# Redesigning an antibody against 4a-hydroxytetrahydrobiopterin dehydratase

The target is 4a-hydroxytetrahydrobiopterin dehydratase from Pseudomonadota: MNDDFQGWERRDKPPTLFRRFAFAQYAQTRAFLDALSALSEEIQRHPQNINFGTTYVNITIGAVDDTALSAEDEQFAGRIAALAERGE

The starting antibody Fv, with heavy (HC) and light (LC) chains each numbered sequentially: VH: EVQLEQSGAELMKPGASVKISCKATGYTITKYFMEWIKQRPGHSLEWIGEIFPRFGHIYYNEKVKGKVTFTADASSNTAYMQLSSLTSEDSAVYYCARSKEGFDYWGQGTTLTVSS VL: DIELTQSPATLSVTPGDSVSLSCRASQSVGKYLHWYQQKSHESPRLLIKYASTLESGIPSRFSGSGSGTDFTLSINSVETEDFGVYFCQQALYPPLTFGGGTKLDIK

Structure prediction before any mutation:
Amino acid sequence: MNDDFQGWERRDKPPTLFRRFAFAQYAQTRAFLDALSALSEEIQRHPQNINFGTTYVNITIGAVDDTALSAEDEQFAGRIAALAERGE
Amino acid sequence: EVQLEQSGAELMKPGASVKISCKATGYTITKYFMEWIKQRPGHSLEWIGEIFPRFGHIYYNEKVKGKVTFTADASSNTAYMQLSSLTSEDSAVYYCARSKEGFDYWGQGTTLTVSS
Amino acid sequence: DIELTQSPATLSVTPGDSVSLSCRASQSVGKYLHWYQQKSHESPRLLIKYASTLESGIPSRFSGSGSGTDFTLSINSVETEDFGVYFCQQALYPPLTFGGGTKLDIK
């Protein structure tokens, strides 16, 4: 079931949020990754998975098992999206 | 304090391989980009490429593809650059540098000499 | 590749002079331009990030300006410890590239 949550794709097996972020230039992708690393350290939460190229970042939030998405997972997704909007 | 300590000078024969280490103290290398830079005598700085170990990112300058391999070991907090098939053109000082907003911390450099 | 051209190649000054070093990019790099100082027998040191932001611990006599293709590093009242080579570096798009350097000599 593909429900959008603040621009994130909700997935069910396992319960996760997925989003692809696109950037005009490498420098913005770089700045986003640096900010994401800092945010993850600040709040002690990390994406379950992340991959990227020169102009995009794909992020998965949630557990690797069937643990349900928490309010903290959704708040994390919201904060990540805010980093990308500041860099756009 | 953040410090990057590189392995010592190397004297190598053409065709050999060498592995240069860059050990970090004061921060965790997996959480930042690490850059590698070459400086030949009388030349400017040349970017070799970068690694971001947390995210599995490696980007090589096209000019060095097939010559260079980056790795990182989280348990020893050390990054590595391997150079293969050495020629006299590889003789240079090699730097590692942490990258955040610019290259804010640099290793002391490793001098590589490839004898003819 | 984005080429960075620095001028002059060498600049000789008397302590107390104010100077400007030029860096020109072959295409726009926006503000993604950093400046480094390399003294004899030392690693480069970051001075200015994003064209104009002074790195922590760098004396306020250093400043940077410009955007797009034309950038300037300024040193107000040069001191004897300022001699060395200055490099600009673009961070907009890989490969990341450096200028050829400007050597600052004390008369």

None of these antibodies has been made or tested, so every structure and binding effect is a computed prediction.

## HC F52L/F55L

For the HC F52L/F55L candidate, we'd expect much weaker binding than for the starting design, our first baseline. HC Phe52 rests against target Ser37, while HC Phe55 covers a hydrophobic patch of target Leu33, Ile50 and Phe52. With leucines, the complex cannot be placed reliably. Perhaps this interface depends on the rings' larger surface, and both stay.

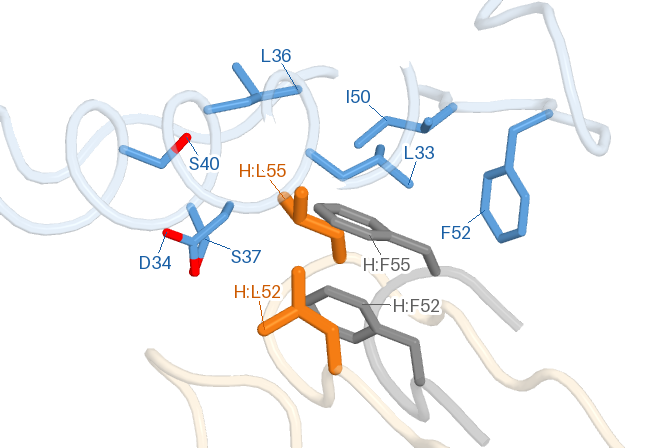
HC F52L/F55L near target Leu33, Ser37, Ile50 and Phe52, with old side chains gray, new ones orange and target residues blue. Here and below, any dashes link polar atoms that lie close in one sampled model; the discussion ignores those that don't recur across predictions.

## HC K100T / LC P94L

If HC K100T / LC P94L is introduced, the predicted verdict is a large improvement in binding. HC Thr100 keeps the lysine's backbone hydrogen bond to target Arg30. LC Pro94 touches target Tyr26, whereas leucine also reaches target Thr54, plausibly filling that corner better. HC Glu50 also settles against target Tyr26, and LC Tyr93 against target Gln25. Either change could be responsible, and both join the baseline.

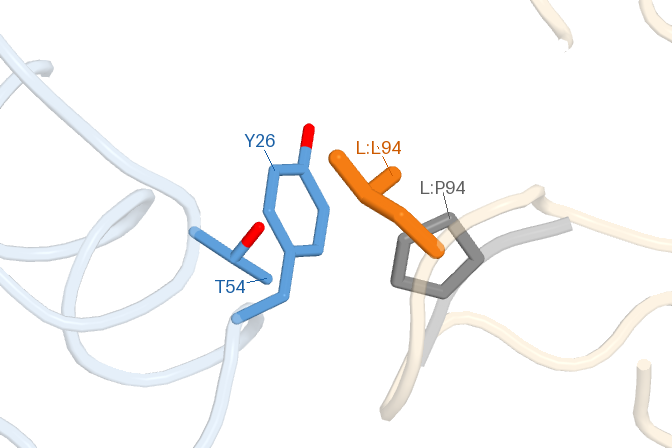
LC P94L beside target Tyr26 and Thr54.

## HC F33G / LC L94F

If HC F33G / LC L94F is applied, predicted binding drops sharply. In the baseline, HC Phe33 lies across target Arg30, Leu33 and Asp34. Glycine removes that side chain, while phenylalanine at LC 94 may crowd target Tyr26 and Thr54. No dependable structure emerges to separate these possibilities, and neither change is kept.

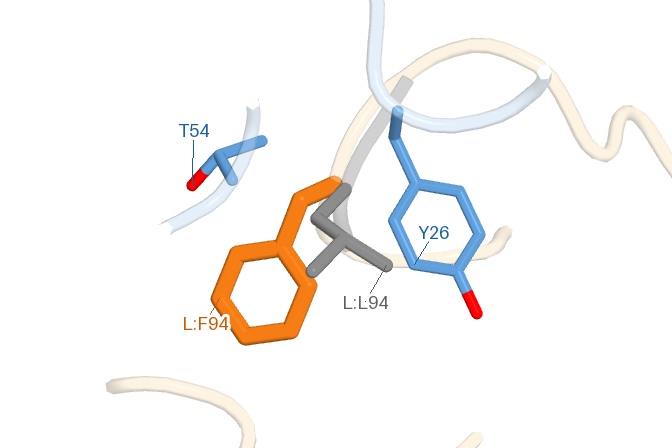
LC L94F laid onto the baseline pose, near target Tyr26 and Thr54.

## HC H57V

Given HC H57V, the model expects improved binding. Histidine at this CDR-H2 position touches target Phe52, and valine adds target Leu33, suggesting that a compact, nonpolar side chain suits the patch. HC Tyr59 now meets target Tyr26 and Phe52 and hydrogen-bonds to the backbone of target Gly53, although HC Arg54 loses its hydrogen bond to target His46. Valine enters the baseline.

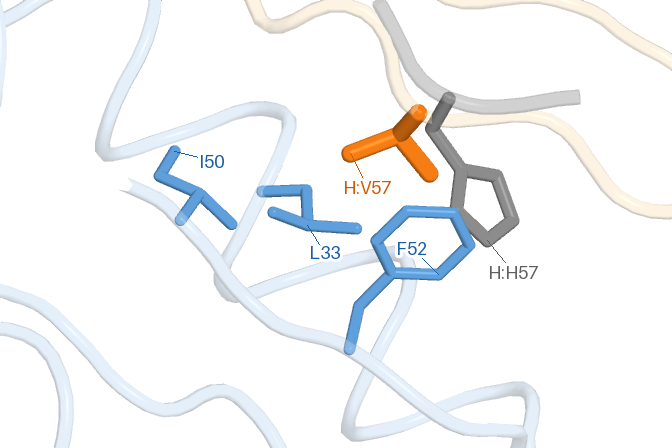
HC H57V beside target Leu33, Ile50 and Phe52.

## HC T100K / LC K31T

For HC T100K / LC K31T, we'd expect binding on par with the baseline's. Either residue at HC 100 bonds to target Arg30 through its backbone, and neither residue at LC 31 consistently reaches the target. This hints that LC Leu94 drives the earlier gain, though the accompanying change prevents a clean test. The baseline stands.

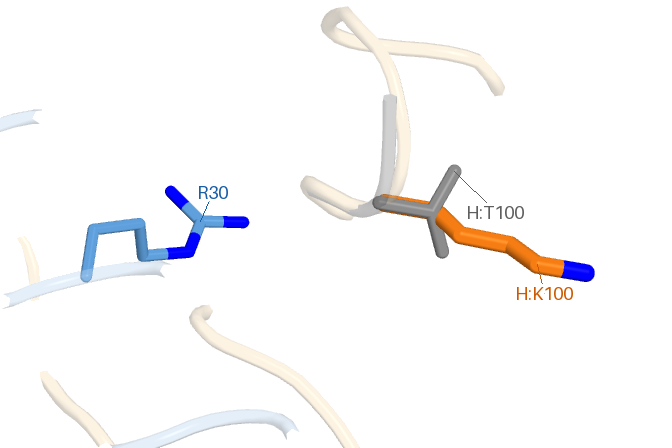
HC T100K next to target Arg30.

## HC Y59R

With HC Y59R, the computed verdict is severely impaired binding. HC Tyr59 lies against target Tyr26, Phe52 and Gly53 and hydrogen-bonds to that glycine's backbone. A flexible, charged arginine is probably a poor substitute among aromatic neighbors, although its placement is uncertain. Tyrosine stays.

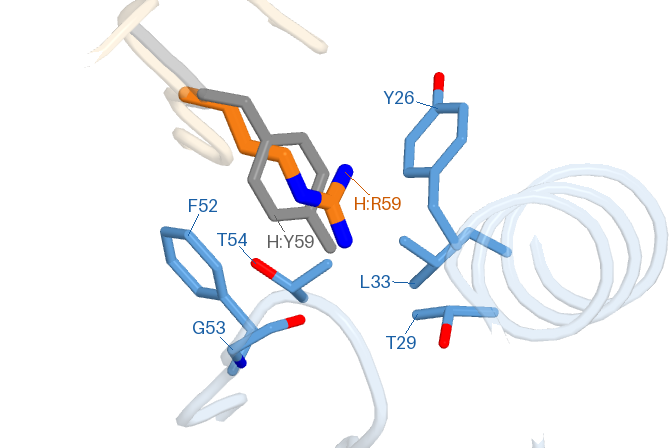
HC Y59R laid onto the baseline pose, near target Tyr26, Phe52 and Gly53.

## HC F52Y/V57I

Apply HC F52Y/V57I, and modelled binding falls steeply. HC Phe52 sits against target Leu33 and Ser37, but tyrosine finds no lasting partner. HC Ile57 touches target Ala35 instead of valine's partners, target Leu33 and Phe52. HC Lys31 also loses its backbone hydrogen bond to target Ser37, and HC Phe55 leaves target Leu33. The added bulk may dislodge the loop, and the pair is dropped.

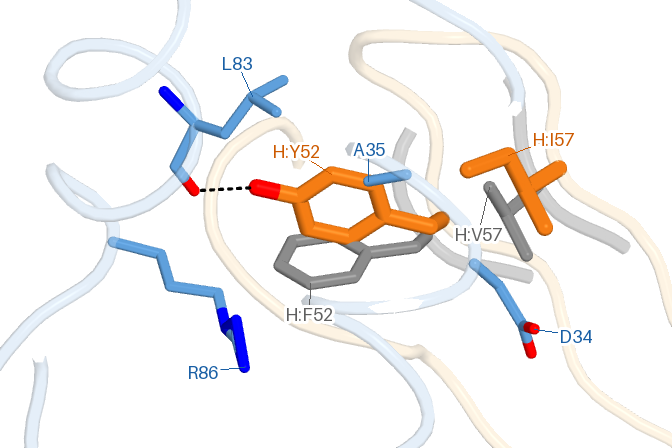
HC F52Y/V57I near target Asp34, Ala35, Leu83 and Arg86, with the old binder laid onto the new pose.

## HC F52W/V57I

Given HC F52W/V57I, the model expects greatly diminished binding. Both changes enlarge side chains that already touch target Leu33, so crowding is plausible, but there is no trustworthy pose to confirm it. Because this candidate shares isoleucine with the previous one, we cannot single out the larger rings. The baseline is unchanged.

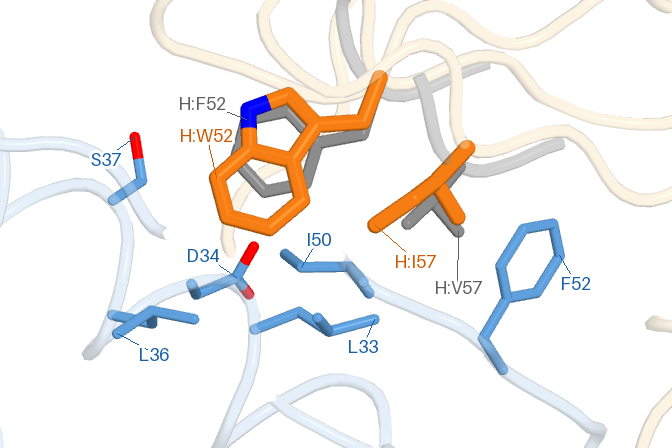
HC F52W/V57I laid onto the baseline pose, near target Leu33, Ser37 and Phe52.

## HC F33L / LC L94N

For HC F33L / LC L94N, we'd expect far weaker binding than the baseline's. Leucine lacks the flat ring that HC Phe33 presents to target Arg30 and Leu33. Asparagine puts a polar amide where LC Leu94 meets target Tyr26 and Thr54. Either could erode the packing, but the arrangement is unresolved, and neither carries forward.

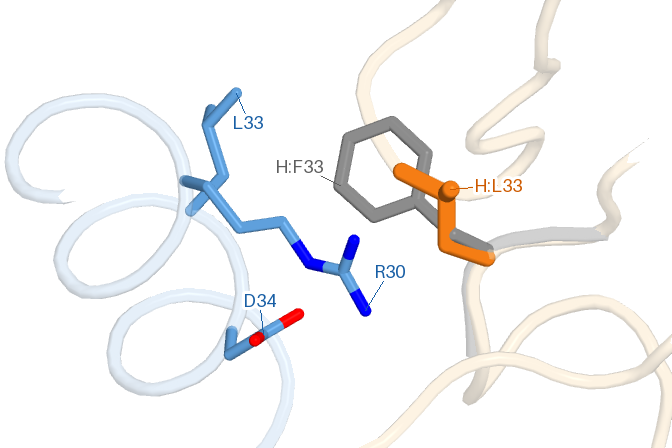
HC F33L laid onto the baseline pose, near target Arg30, Leu33 and Asp34.

## HC F55V / LC L94T

If HC F55V / LC L94T is introduced, the predicted verdict is impaired binding. HC Phe55 spans target Leu33, Leu36, Ser37 and Ile50, while valine reaches only the serine, to which HC Arg54 loses its hydrogen bond. LC Thr94 retains target Tyr26 and Thr54, and HC Tyr59 picks up the latter. The contacts suggest valine is too short, though threonine may contribute. We keep the baseline.

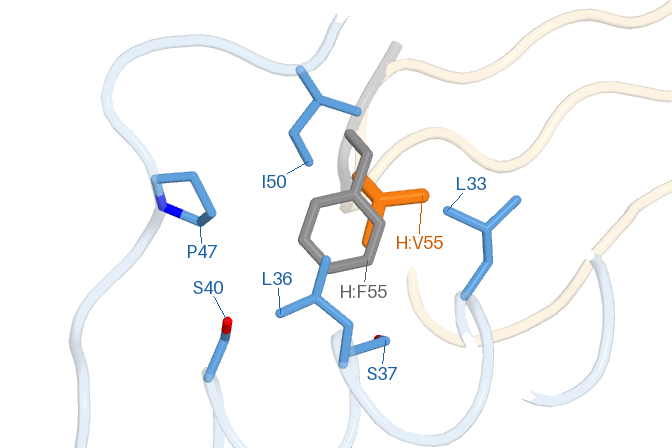
HC F55V near target Leu33, Leu36, Ser37 and Ile50.

## HC F52L/F55L on the current baseline

If HC F52L/F55L is applied now, predicted binding goes up. Both leucines keep the rings' partners: target Leu33 and Ser37, plus target Leu36 and Ile50 for HC Leu55. HC Arg54 shifts its hydrogen bond from target Ser37 to Ser40, and HC Lys31 gains target Ala38. Meanwhile, HC Glu50 stops packing against target Tyr26, and HC Thr100 loses its bond to target Arg30.

The same pair fares badly in the starting design. The intervening changes may anchor the interface enough for smaller side chains to settle against the target helix. This candidate becomes the baseline.

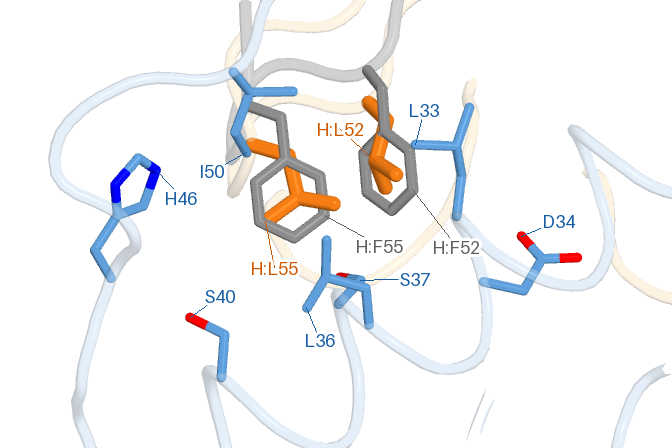
HC F52L/F55L beside target Leu33, Leu36, Ser37, Ser40 and Ile50.

## LC Y32P/L94P

Given LC Y32P/L94P, the model expects much poorer binding. LC Tyr32 touches target Ala27 and hydrogen-bonds to target Gln28, and proline does neither. LC Pro94 still meets target Tyr26 and Thr54, but LC Leu92 loses its backbone bond to target Tyr26. LC Tyr93 also leaves target Gln25, and HC Leu55 leaves target Leu33. The rigid prolines may distort the light-chain loops, and both are discarded.

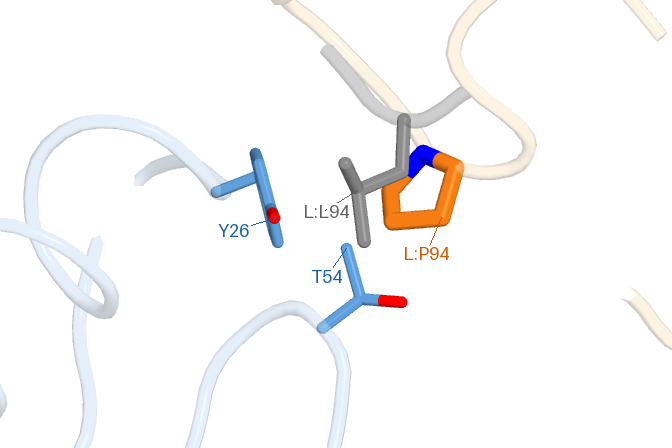
LC L94P beside target Tyr26 and Thr54.

## HC E35K

For HC E35K, we'd expect binding far below the baseline's. HC Glu35 forms a salt bridge with target Arg30, which lysine would presumably repel. The antibody adopts a different pose, with HC Lys35 pairing with target Glu42 but lying close to the positive target Arg79. Glutamate stays.

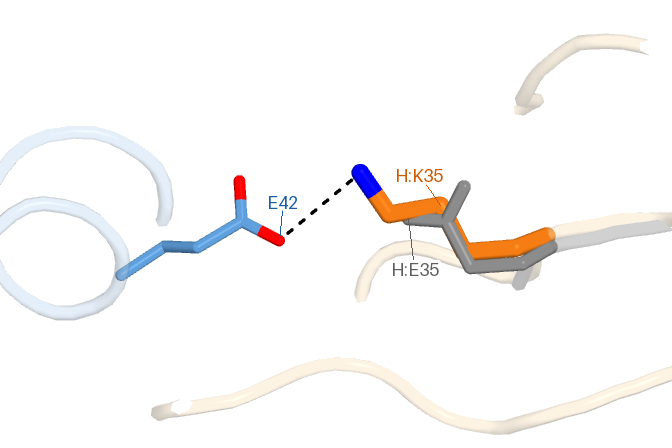
HC E35K near target Glu42, with the old binder laid onto the new pose.

## HC L52V/L55Y

With HC L52V/L55Y, the computed verdict is a large loss of binding. HC Val52 gives up leucine's hold on target Leu33 and Ser37. HC Tyr55 keeps target Ser37 and Ile50 but trades target Leu33 and Leu36 for Pro47 and a hydrogen bond to Ser40. HC Arg54 moves from target Ser40 to His46, and HC Lys31 leaves target Ala38. The new contacts apparently cannot replace the hydrophobic packing, so the leucines remain.

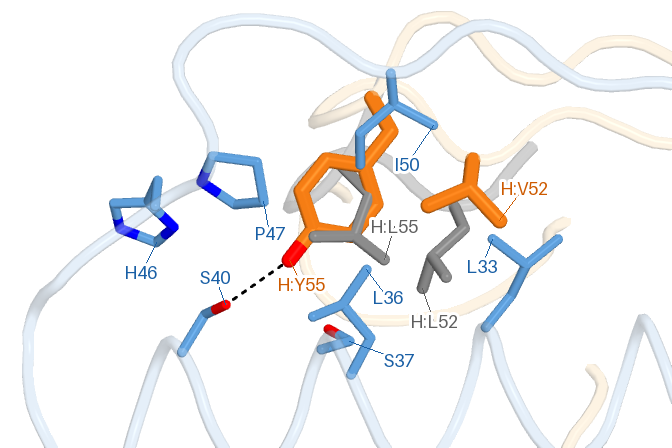
HC L52V/L55Y near target Leu33, Ser37, Ser40, Pro47 and Ile50.

## HC E35D/V57N

Apply HC E35D/V57N, and predicted binding goes down. HC Asp35 keeps the negative charge but loses the salt bridge to target Arg30, probably because it is shorter. HC Asn57 still touches target Leu33 and Phe52, now with a polar side chain, and HC Leu55 slips off target Leu33. Either change could be costly, and neither is adopted.

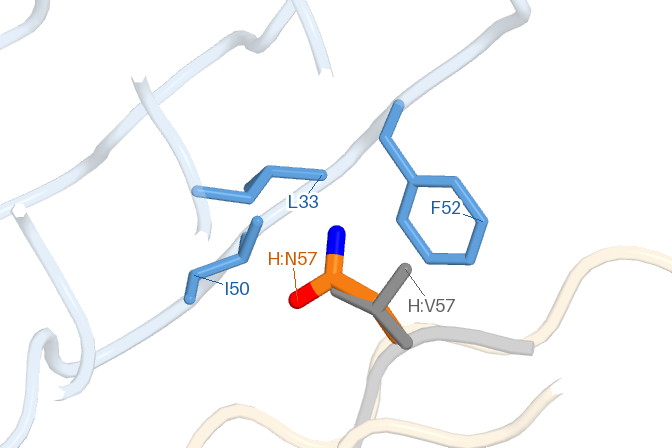
HC V57N beside target Leu33, Ile50 and Phe52.

## The final design: HC F52L/F55L/H57V/K100T / LC P94L

The best design has a confidently modelled interface and is predicted to bind far better than the start: VH: EVQLEQSGAELMKPGASVKISCKATGYTITKYFMEWIKQRPGHSLEWIGEILPRLGVIYYNEKVKGKVTFTADASSNTAYMQLSSLTSEDSAVYYCARSTEGFDYWGQGTTLTVSS VL: DIELTQSPATLSVTPGDSVSLSCRASQSVGKYLHWYQQKSHESPRLLIKYASTLESGIPSRFSGSGSGTDFTLSINSVETEDFGVYFCQQALYLPLTFGGGTKLDIK

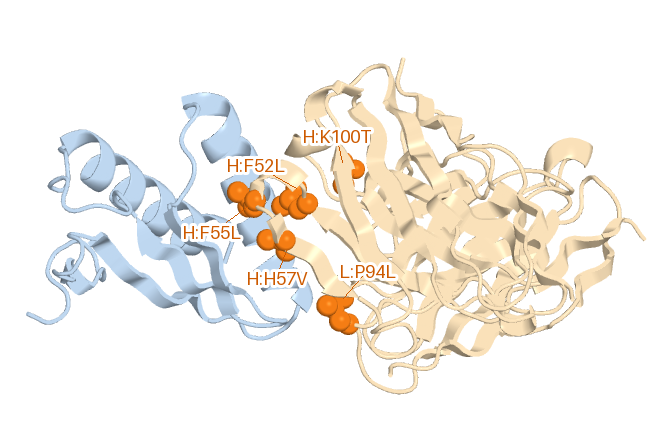
The final complex, with the target pale blue, the binder pale orange and side chains that differ from the start as orange spheres.

## What this target wants

The predictions favor hydrophobic cover over target Leu33, Leu36, Ile50 and Phe52, supplied by HC Phe33, Leu52, Leu55, Val57 and Tyr59. Fit depends on context, since the leucine pair helps only after other changes are in place.

They also favor acidic partners for target Arg30, here HC Glu35 and Glu50, while HC Arg54 pairs with target Glu41. Around target Tyr26, the preferred designs combine a nonpolar LC Leu94 with backbone hydrogen bonds from LC Leu92 and support from LC Tyr32. HC 100 and LC 31 appear more tolerant.

The clearest thing to avoid is a positive side chain at HC 35 or 59. Paired changes also argue, less decisively, against shrinking HC 33, valine or bulkier rings at HC 52 and 55, larger or polar residues at HC 57 and LC 94, and prolines at LC 32 and 94.